# Antibody variants against a zinc ribbon domain-containing protein

The target, a zinc ribbon domain-containing protein from Gammaproteobacteria: MERCPVCKARLKRDTSICPRCGTDLSIPLSIEPQAEQFIYQSITLLNADKLDQAARAAEQSLQLKRDPLALAVRSFIQHRVSDELLLL

The starting antibody Fv: VH: QVQLVQSGAEVKKPGSSVKVSCKASGGSSFFDVISWVRQAPGQGLEYLGWILPSYDQTKYNEKFKGRVTITADKSTSTAYMELSSLRSEDTAVYYCARVTRPTYGGKRYDNYWGQGTMVTVSS VL: DVVMTQSPLSLPVTLGQPASISCRSSQSLVNSKGNNMVYWFQQRPGQSPRRLIYKASNRASGVPDRFSGSGSGTDFTLKISRVEAEDVGVYYCMQSLEGTVTFGQGTKLEIK

This is the structural model for those sequences.
């Protein structure tokens, strides 16, 4: 990230707080890419019919960020599982 | 290997409550369902309800009309069943049972039962 | 509520002979995917129940092939091709349609 996404100030490498506007950049820099990776991992696992692993990846993404796509993936998994639950 | 260990036998007075624990040892699946079933002496099986801990989803047998509460603590792999306003006809062995879904997408579901917990309700 | 009715309730059988237990439901047990949501359990004397059959006809892991399940809709059958001494106990059918669960009354299998 070369410029602050809020105020467009130039940033030194590894800046966690914008020196101009005070925006905390550490959360977007570390959490958002990880949350996105978990979403794609969940979709890949779902396409491979690995529901347990897909559900775990979706929940890992949702713990970091409540992204609308991650919520949709969770909802799809929940509906698919509810039709197949064995109670005993 | 999965095992289910329940809390010990209890003797209760009418009108009180009982909370039975069911601890799973071994691995757990995201979609594990924990069910509770009871059996009065010399009688058949009666279903109480179930919990899917990963989504905190429960469903109860309506016969019990809010007297039963099923919870789970994922950090300790322990499920609980609490039955309130106890009556003498609640005297039974209470079982937990676990259904686990294969982690790697297999189609087999394993079913495991606890050893049972005798609850005696008497004055 | 779904009612599950077993017959017979008492089943004396000679060793080595076949046994058959019937279970009838008050309504169809076919779910939206076409599966019959019916299960059979065995409870040996002094033991916890054990699942024998799931979704009407699928044998659970570790269950001998002398046990089989059949039926659809409202009428279901558990069969034991040759009864062995270890088969003594009570057998229950169960439905789990749409997240609800009810058991049949049980069938006590005894050796004559």
């Amino acid at each position: 990230m070369e410029r602050c996404p809020v105020c467009k100030a130039r940033l030194k490498r590894d800046t966690s707080i914008c020196p101009r506007c005070g925006t905390d950049l550490s959360i977007p820099l570390s959490i958002e890419p990880q949350a996105e990776q978990f979403i794609y991992q969940s979709i890949t696992l779902l396409n491979a019919d690995k529901l347990d692993q897909a559900a775990r990846a979706a929940e890992q993404s949702l713990q970091l960020k409540r992204d609308p796509l991650a919520l949709a993936v969770r909802s799809f998994i929940q509906h698919r599982v509810s039709d197949e639950l064995l109670l005993l | 290997q999965v095992q289910l260990v329940q809390s010990g036998a209890e003797v209760k007075k009418p009108g009180s409550s009982v909370k039975v624990s069911c601890k799973a040892s071994g691995g757990s699946s995201f979609f594990d369902v924990i069910s509770w079933v009871r059996q009065a002496p010399g009688q058949g099986l009666e279903y109480l309800g179930w919990i899917l801990p990963s989504y905190d989803q429960t469903k109860y047998n309506e016969k019990f009309k809010g007297r039963v509460t099923i919870t789970a603590d994922k950090s300790t792999s322990t499920a609980y069943m609490e039955l309130s306003s106890l009556r003498s006809e609640d005297t039974a062995v209470y079982y937990c049972a676990r259904v686990t879904r294969p982690t790697y997408g297999g189609k087999r579901y394993d079913n495991y039962w606890g050893q049972g917990t005798m609850v005696t309700v008497s004055s | 509520d779904v009612v599950m009715t077993q017959s017979p309730l008492s089943l004396p059988v000679t060793l080595g002979q076949p046994a058959s237990i019937s279970c009838r439901s008050s309504q169809s047990l076919v779910n939206s995917k076409g599966n019959n949501m019916v299960y059979w359990f065995q409870q040996r004397p002094g033991q916890s129940p054990r699942r024998l059959i799931y979704k009407a006809s699928n044998r659970a892991s570790g269950v001998p092939d002398r046990f089989s399940g059949s039926g659809s809709g409202t009428d279901f059958t558990l069969k034991i091709s040759r009864v062995e001494a270890e088969d003594v106990g009570v057998y229950y059918c169960m439905q789990s349609l749409e997240g609800t669960v009810t058991f049949g009354q049980g069938t006590k299998l005894e050796i004559k």

The site comprised a helical surface, including Leu51, Asp52, Ala55 and Val81, and a C-terminal stretch where acidic Asp83 and Glu84 lead into a tail of leucines, Leu85 to Leu88. Antibody residues carry H: (heavy) or L: (light), target residues have no prefix, and numbering is sequential along each chain. All structures and binding effects here were computed, not measured.

## Variant 1: H:Tyr104Phe

This swap removed the hydroxyl from a CDR-H3 tyrosine with no stable target contact. Predicted affinity was essentially unchanged. The phenylalanine only grazed Gln53, suggesting little was at stake.

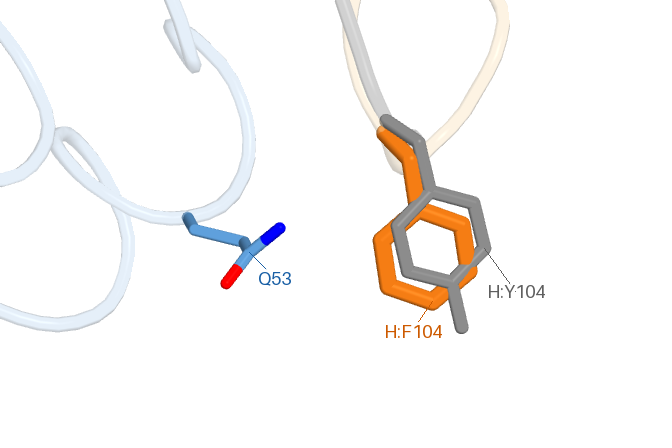
H:Tyr104Phe near Gln53, with the old side chain gray, the new one orange and the target blue. Throughout, dashed lines are the polar contacts of just the one model drawn; the discussion ignores those that don't recur across predictions.

## Variant 2: H:Thr103Tyr/L:Val38Leu

Both swaps enlarged residues that made no lasting contact, in CDR-H3 and CDR-L1 respectively. The pair was predicted to be neutral. Neither new side chain engaged the target.

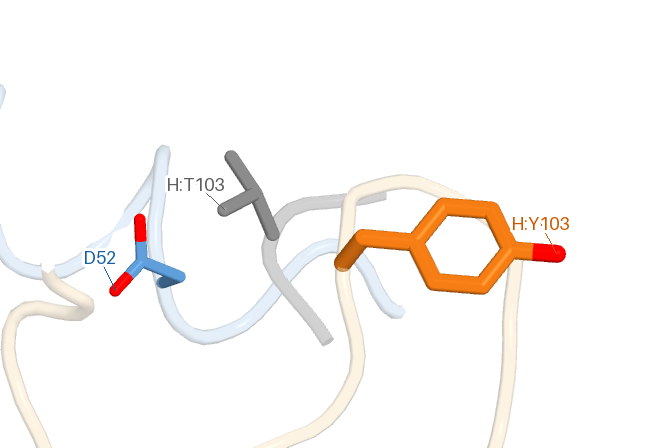
H:Thr103Tyr with target Asp52.

## Variant 3: H:Trp50Tyr/H:Val99Phe

H:Trp50 in CDR-H2 lay against Leu85 and Leu87, and H:Val99 in CDR-H3 against Leu86 to Leu88. The variant was level with the start by the score. The tyrosine kept both partners, while the phenylalanine kept only Leu86. New contacts from H:Val37 to Leu88 and L:Asn31 to the Asp83 backbone may have compensated.

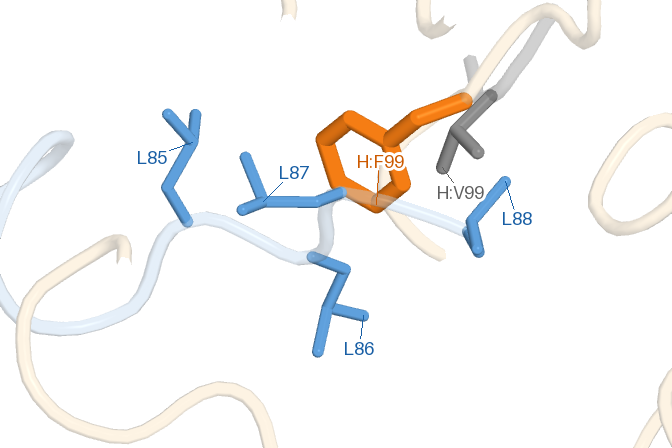
H:Val99Phe with target Leu85 to Leu88.

## Variant 4: H:Phe31Gly/L:Asn31Tyr

H:Phe31 in CDR-H1 nestled among Leu51, Asp52, Ala55, Ile77 and Val81, whereas L:Asn31 in CDR-L1 brushed Asp83. Predicted affinity decreased. The complex could not be modelled reliably, so the new contacts are unknown. Removing the ring from a largely hydrophobic patch is a plausible cause, though it was not tested alone.

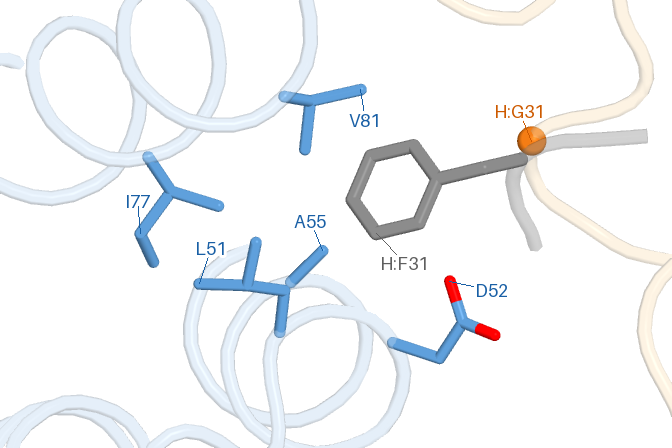
H:Phe31Gly with target Leu51, Asp52, Ala55, Ile77 and Val81.

## Variant 5: H:Arg101Asn

H:Arg101 in CDR-H3 formed a salt bridge with Glu84. The swap was predicted to be beneficial, and this became the best design so far. The asparagine packed against Leu85 and hydrogen-bonded to the Leu86 backbone. Among other shifts, H:Thr103 reached Asp52 and H:Trp50 left Leu85. A short amide probably suited the tail's backbone better than a long, charged side chain.

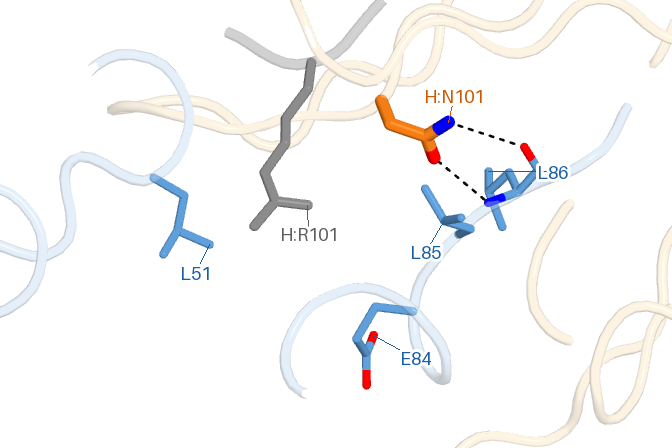
H:Arg101Asn with target Leu51, Glu84, Leu85 and Leu86.

## Variant 6: H:Thr103Tyr

With H:Asn101 carried forward, H:Thr103 rested on Asp52. Swapping it left predicted affinity about the same. The tyrosine found no steady partner, and packing gains and losses elsewhere may have cancelled.

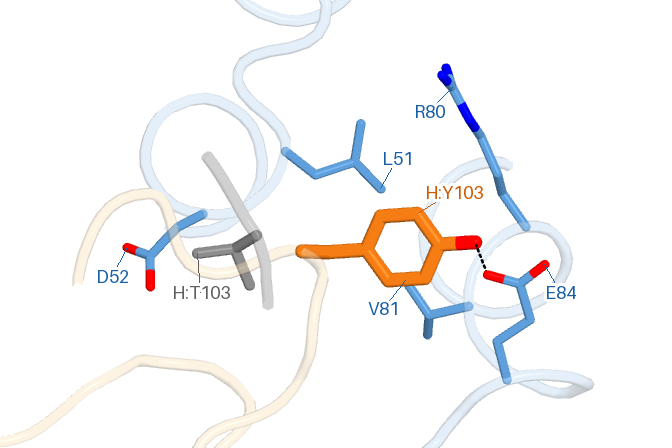
H:Thr103Tyr with target Leu51, Asp52, Arg80, Val81 and Glu84.

## Variant 7: H:Pro102Ser/H:Thr103Tyr

The threonine on Asp52 was now swapped together with its neighbour H:Pro102, which had no stable contact. Predicted affinity increased greatly, and both swaps joined H:Asn101 in the best design so far.

The serine only skimmed Asp52, but H:Tyr103 packed against Leu51, Val81 and Glu84. Its backbone hydrogen-bonded to those of Leu51 and Asp52, and its side chain to the Glu84 backbone. H:Tyr104 also settled onto Asp52 and Gln53. Since the tyrosine alone had been neutral, removing the rigid proline probably let the loop seat it. The serine was never tested alone.

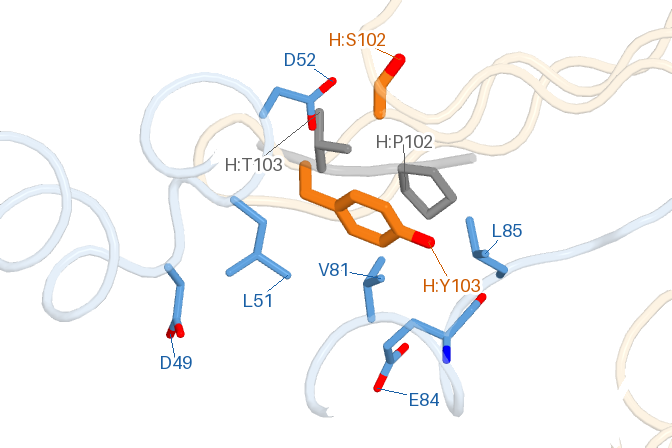
H:Pro102Ser/H:Thr103Tyr with target residues including Leu51, Asp52, Val81 and Glu84.

## Variant 8: H:Phe30Leu

H:Phe30 in CDR-H1 lay across Ala55, Arg56 and Glu59. Leucine was inferior by the score. It kept those partners, but H:Tyr103 lost its backbone pairing with Leu51 and Asp52. The broader ring may have helped hold the antibody in register.

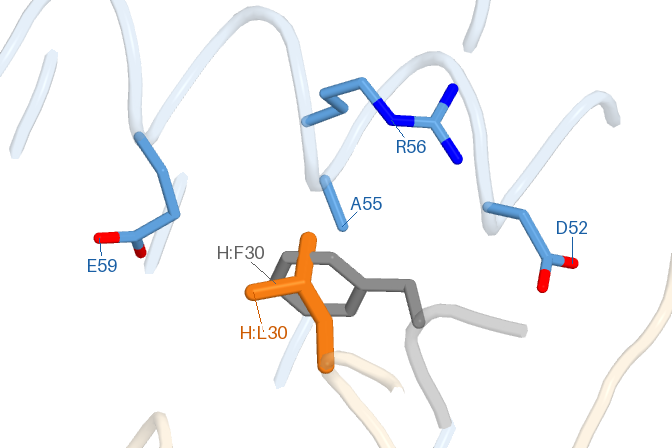
H:Phe30Leu with target Asp52, Ala55, Arg56 and Glu59.

## Variant 9: L:Asn31Asp/L:Gly99Asn

L:Asn31 lightly touched Asp83, as L:Gly99 in CDR-L3 did Leu87. The swaps were predicted to be neutral. The aspartate made no stable contact, the asparagine grazed Ser82 and Leu87, and H:Tyr109 lost a hydrogen bond to Glu84. Both swapped positions appeared peripheral.

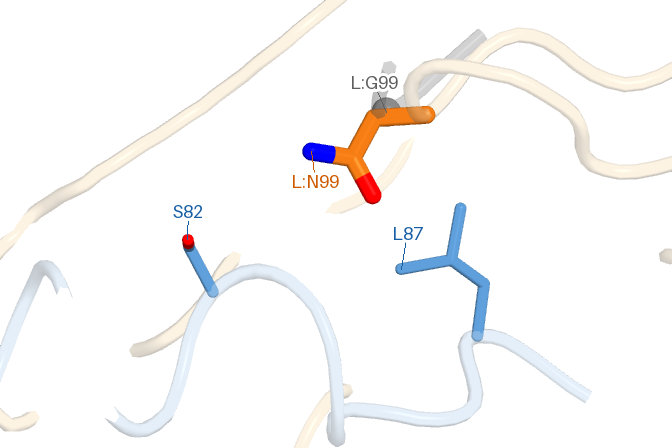
L:Gly99Asn with target Ser82 and Leu87.

## Variant 10: H:Phe30Tyr

This swap added a hydroxyl to the ring spanning Ala55, Arg56 and Glu59. Predicted affinity held steady. The tyrosine still packed against Ala55 and Arg56 and now hydrogen-bonded to Glu59. Set beside the leucine result, this suggests the ring mattered more than an added surface hydrogen bond, which must compete with water.

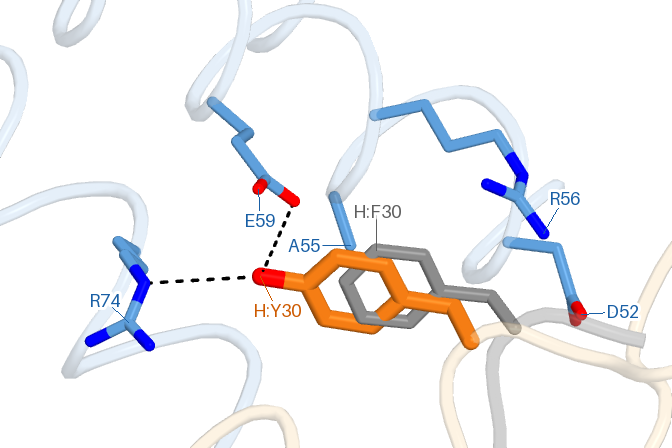
H:Phe30Tyr with target residues including Ala55, Arg56 and Glu59.

## Variant 11: H:Lys107Gly

H:Lys107 in CDR-H3 leaned on Glu84 and formed a salt bridge with it. Glycine was predicted to be deleterious. Those contacts vanished, along with the hydrogen bonds from H:Tyr103 to the Leu51, Asp52 and Glu84 backbones. Lost charge pairing and a floppier loop could both have contributed.

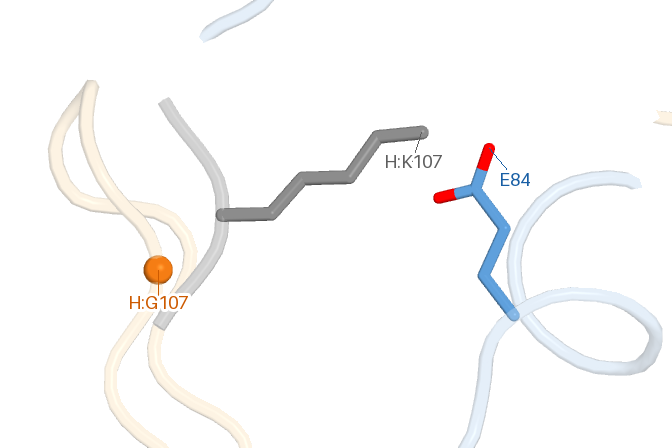
H:Lys107Gly with target Glu84.

## Variant 12: H:Val99Arg/H:Ser102Tyr

H:Val99 sat against Leu86 and Leu88, while H:Ser102 just reached Asp52. Predicted affinity decreased sharply. The arginine contacted Leu86 to Leu88, the tyrosine scarcely met Asp52, and H:Tyr103 lost its backbone pairing with Asp52. Burying a charge among leucines was probably costly, although added bulk at H:102 may share the blame.

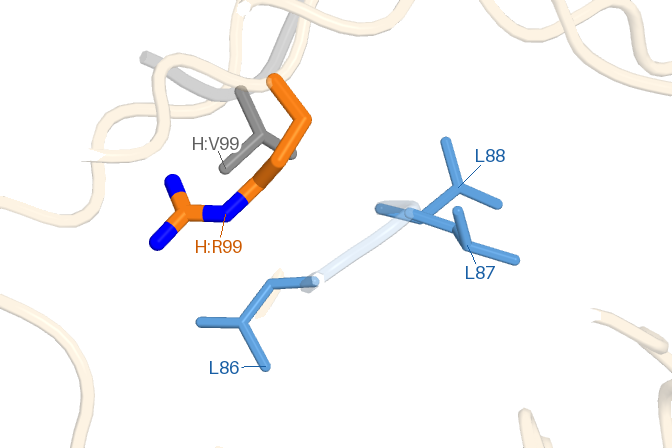
H:Val99Arg with target Leu86, Leu87 and Leu88.

## Variant 13: H:Tyr109Arg

H:Tyr109 in CDR-H3 hydrogen-bonded to the side chain and backbone of Glu84 and packed against Leu86. By the score, arginine was inferior. It retained only the Leu86 contact, and the H:Tyr103 backbone pairing was lost. A well-placed hydroxyl apparently served Glu84 better than another positive charge.

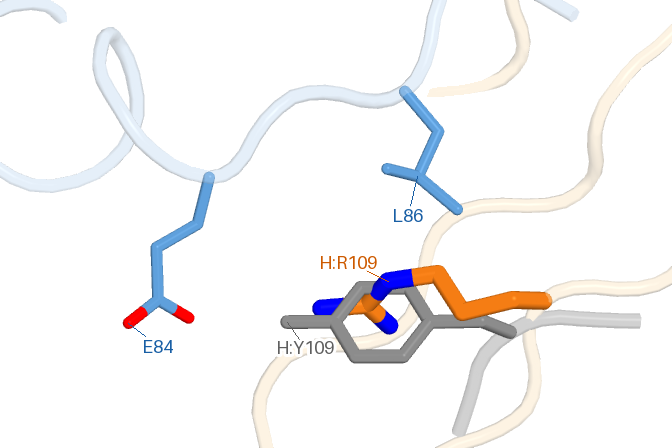
H:Tyr109Arg with target Glu84 and Leu86.

## Variant 14: H:Phe31Thr/L:Lys55Leu

H:Phe31 covered its patch, which now included Leu85, and L:Lys55 in CDR-L2 paired with the charge of Glu84 while touching Leu86. The combination was predicted to be strongly deleterious. The threonine hydrogen-bonded to Asp52 but gave up Ala55, Ile77 and Val81, and the leucine kept only Leu86. H:Tyr103 lost backbone hydrogen bonds too. Reduced packing, the missing salt bridge or both could be responsible.

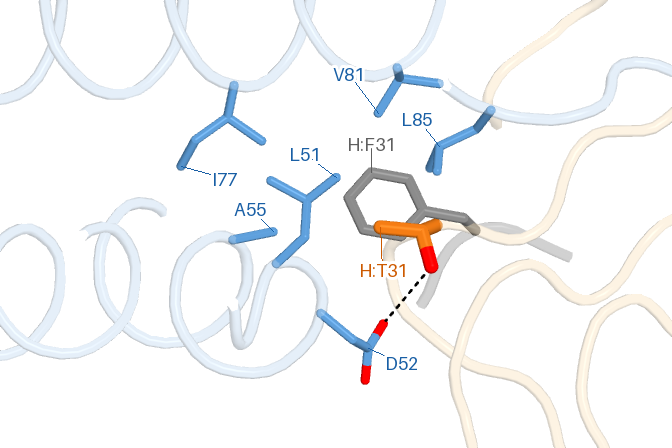
H:Phe31Thr with target Leu51, Asp52, Ala55, Ile77, Val81 and Leu85.

## Variant 15: H:Tyr103Arg/L:Val101Tyr

H:Tyr103 linked Leu51 and Asp52 to Val81 and Glu84, while L:Val101 in CDR-L3 brushed Leu87. A decrease in predicted affinity followed. The new tyrosine packed against Leu87. The arginine formed salt bridges with Asp49 and Glu84, but lacked the old hydrogen bonds and approached like-charged Arg80, while H:Lys107 lost Glu84. The new bridges may not have repaid those costs, though the light-chain swap could also have mattered.

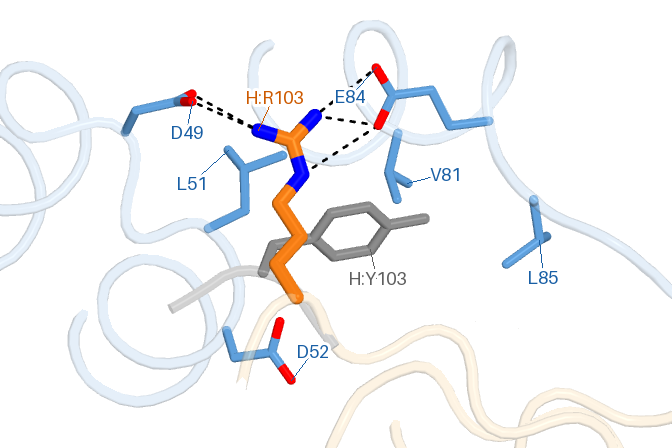
H:Tyr103Arg with target residues including Asp49, Leu51 and Glu84.

## Variant 16: H:Asn111Ser/L:Tyr54Trp

H:Asn111 in CDR-H3 made glancing contact with Leu88, and framework residue L:Tyr54 rested on Leu86. The result was comparable by the score. Both replacements preserved those contacts, which probably explains the tolerance.

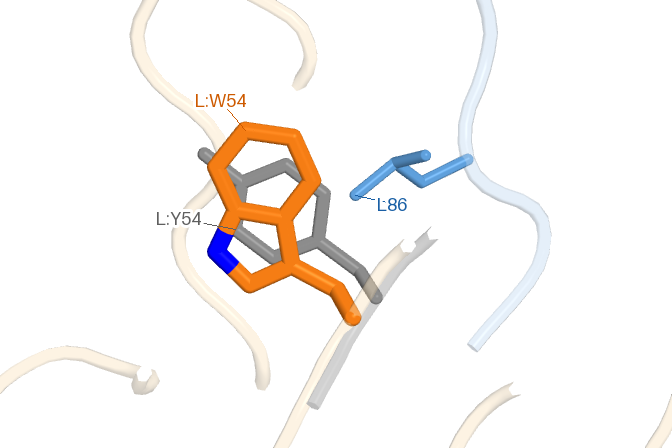
L:Tyr54Trp with target Leu86.

## The overall best design

Variant 7, carrying H:Arg101Asn/H:Pro102Ser/H:Thr103Tyr, finished as the best design. It was far superior to the start by the score, with a confidently modelled interface.

Its sequence: VH: QVQLVQSGAEVKKPGSSVKVSCKASGGSSFFDVISWVRQAPGQGLEYLGWILPSYDQTKYNEKFKGRVTITADKSTSTAYMELSSLRSEDTAVYYCARVTNSYYGGKRYDNYWGQGTMVTVSS VL: DVVMTQSPLSLPVTLGQPASISCRSSQSLVNSKGNNMVYWFQQRPGQSPRRLIYKASNRASGVPDRFSGSGSGTDFTLKISRVEAEDVGVYYCMQSLEGTVTFGQGTKLEIK

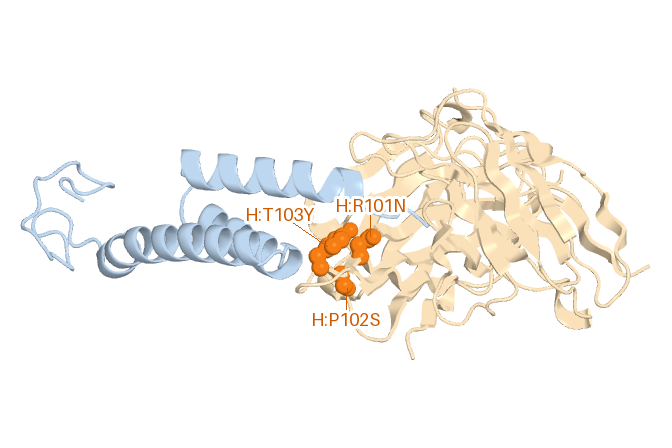
The final complex, with the target pale blue, the antibody pale orange and side chains that differ from the start as orange spheres.

## What this target wants from a binder

On the helical surface, the predictions favored an aromatic ring at H:30 and probably at H:31, although the latter was changed only in paired swaps. In CDR-H3 they favored asparagine at H:101 to meet the tail's backbone, and tyrosine at H:103 together with serine at H:102. Around Glu84, they favored lysine at H:107 and tyrosine at H:109, with L:Lys33 and L:Lys55 supplying further modelled salt bridges.

The leucine tail sat among hydrophobic and aromatic side chains, including H:Val99, H:Trp50, L:Tyr54 and untested framework residues around Leu88, and some aromatic exchanges there were tolerated. The predictions argued against shrinking the CDR-H1 rings, placing a charge among the leucines, or trading well-placed tyrosines for arginines simply because acidic residues lie nearby. Many inferior variants also lost backbone pairing between H:Tyr103 and the target, making it a feature worth preserving.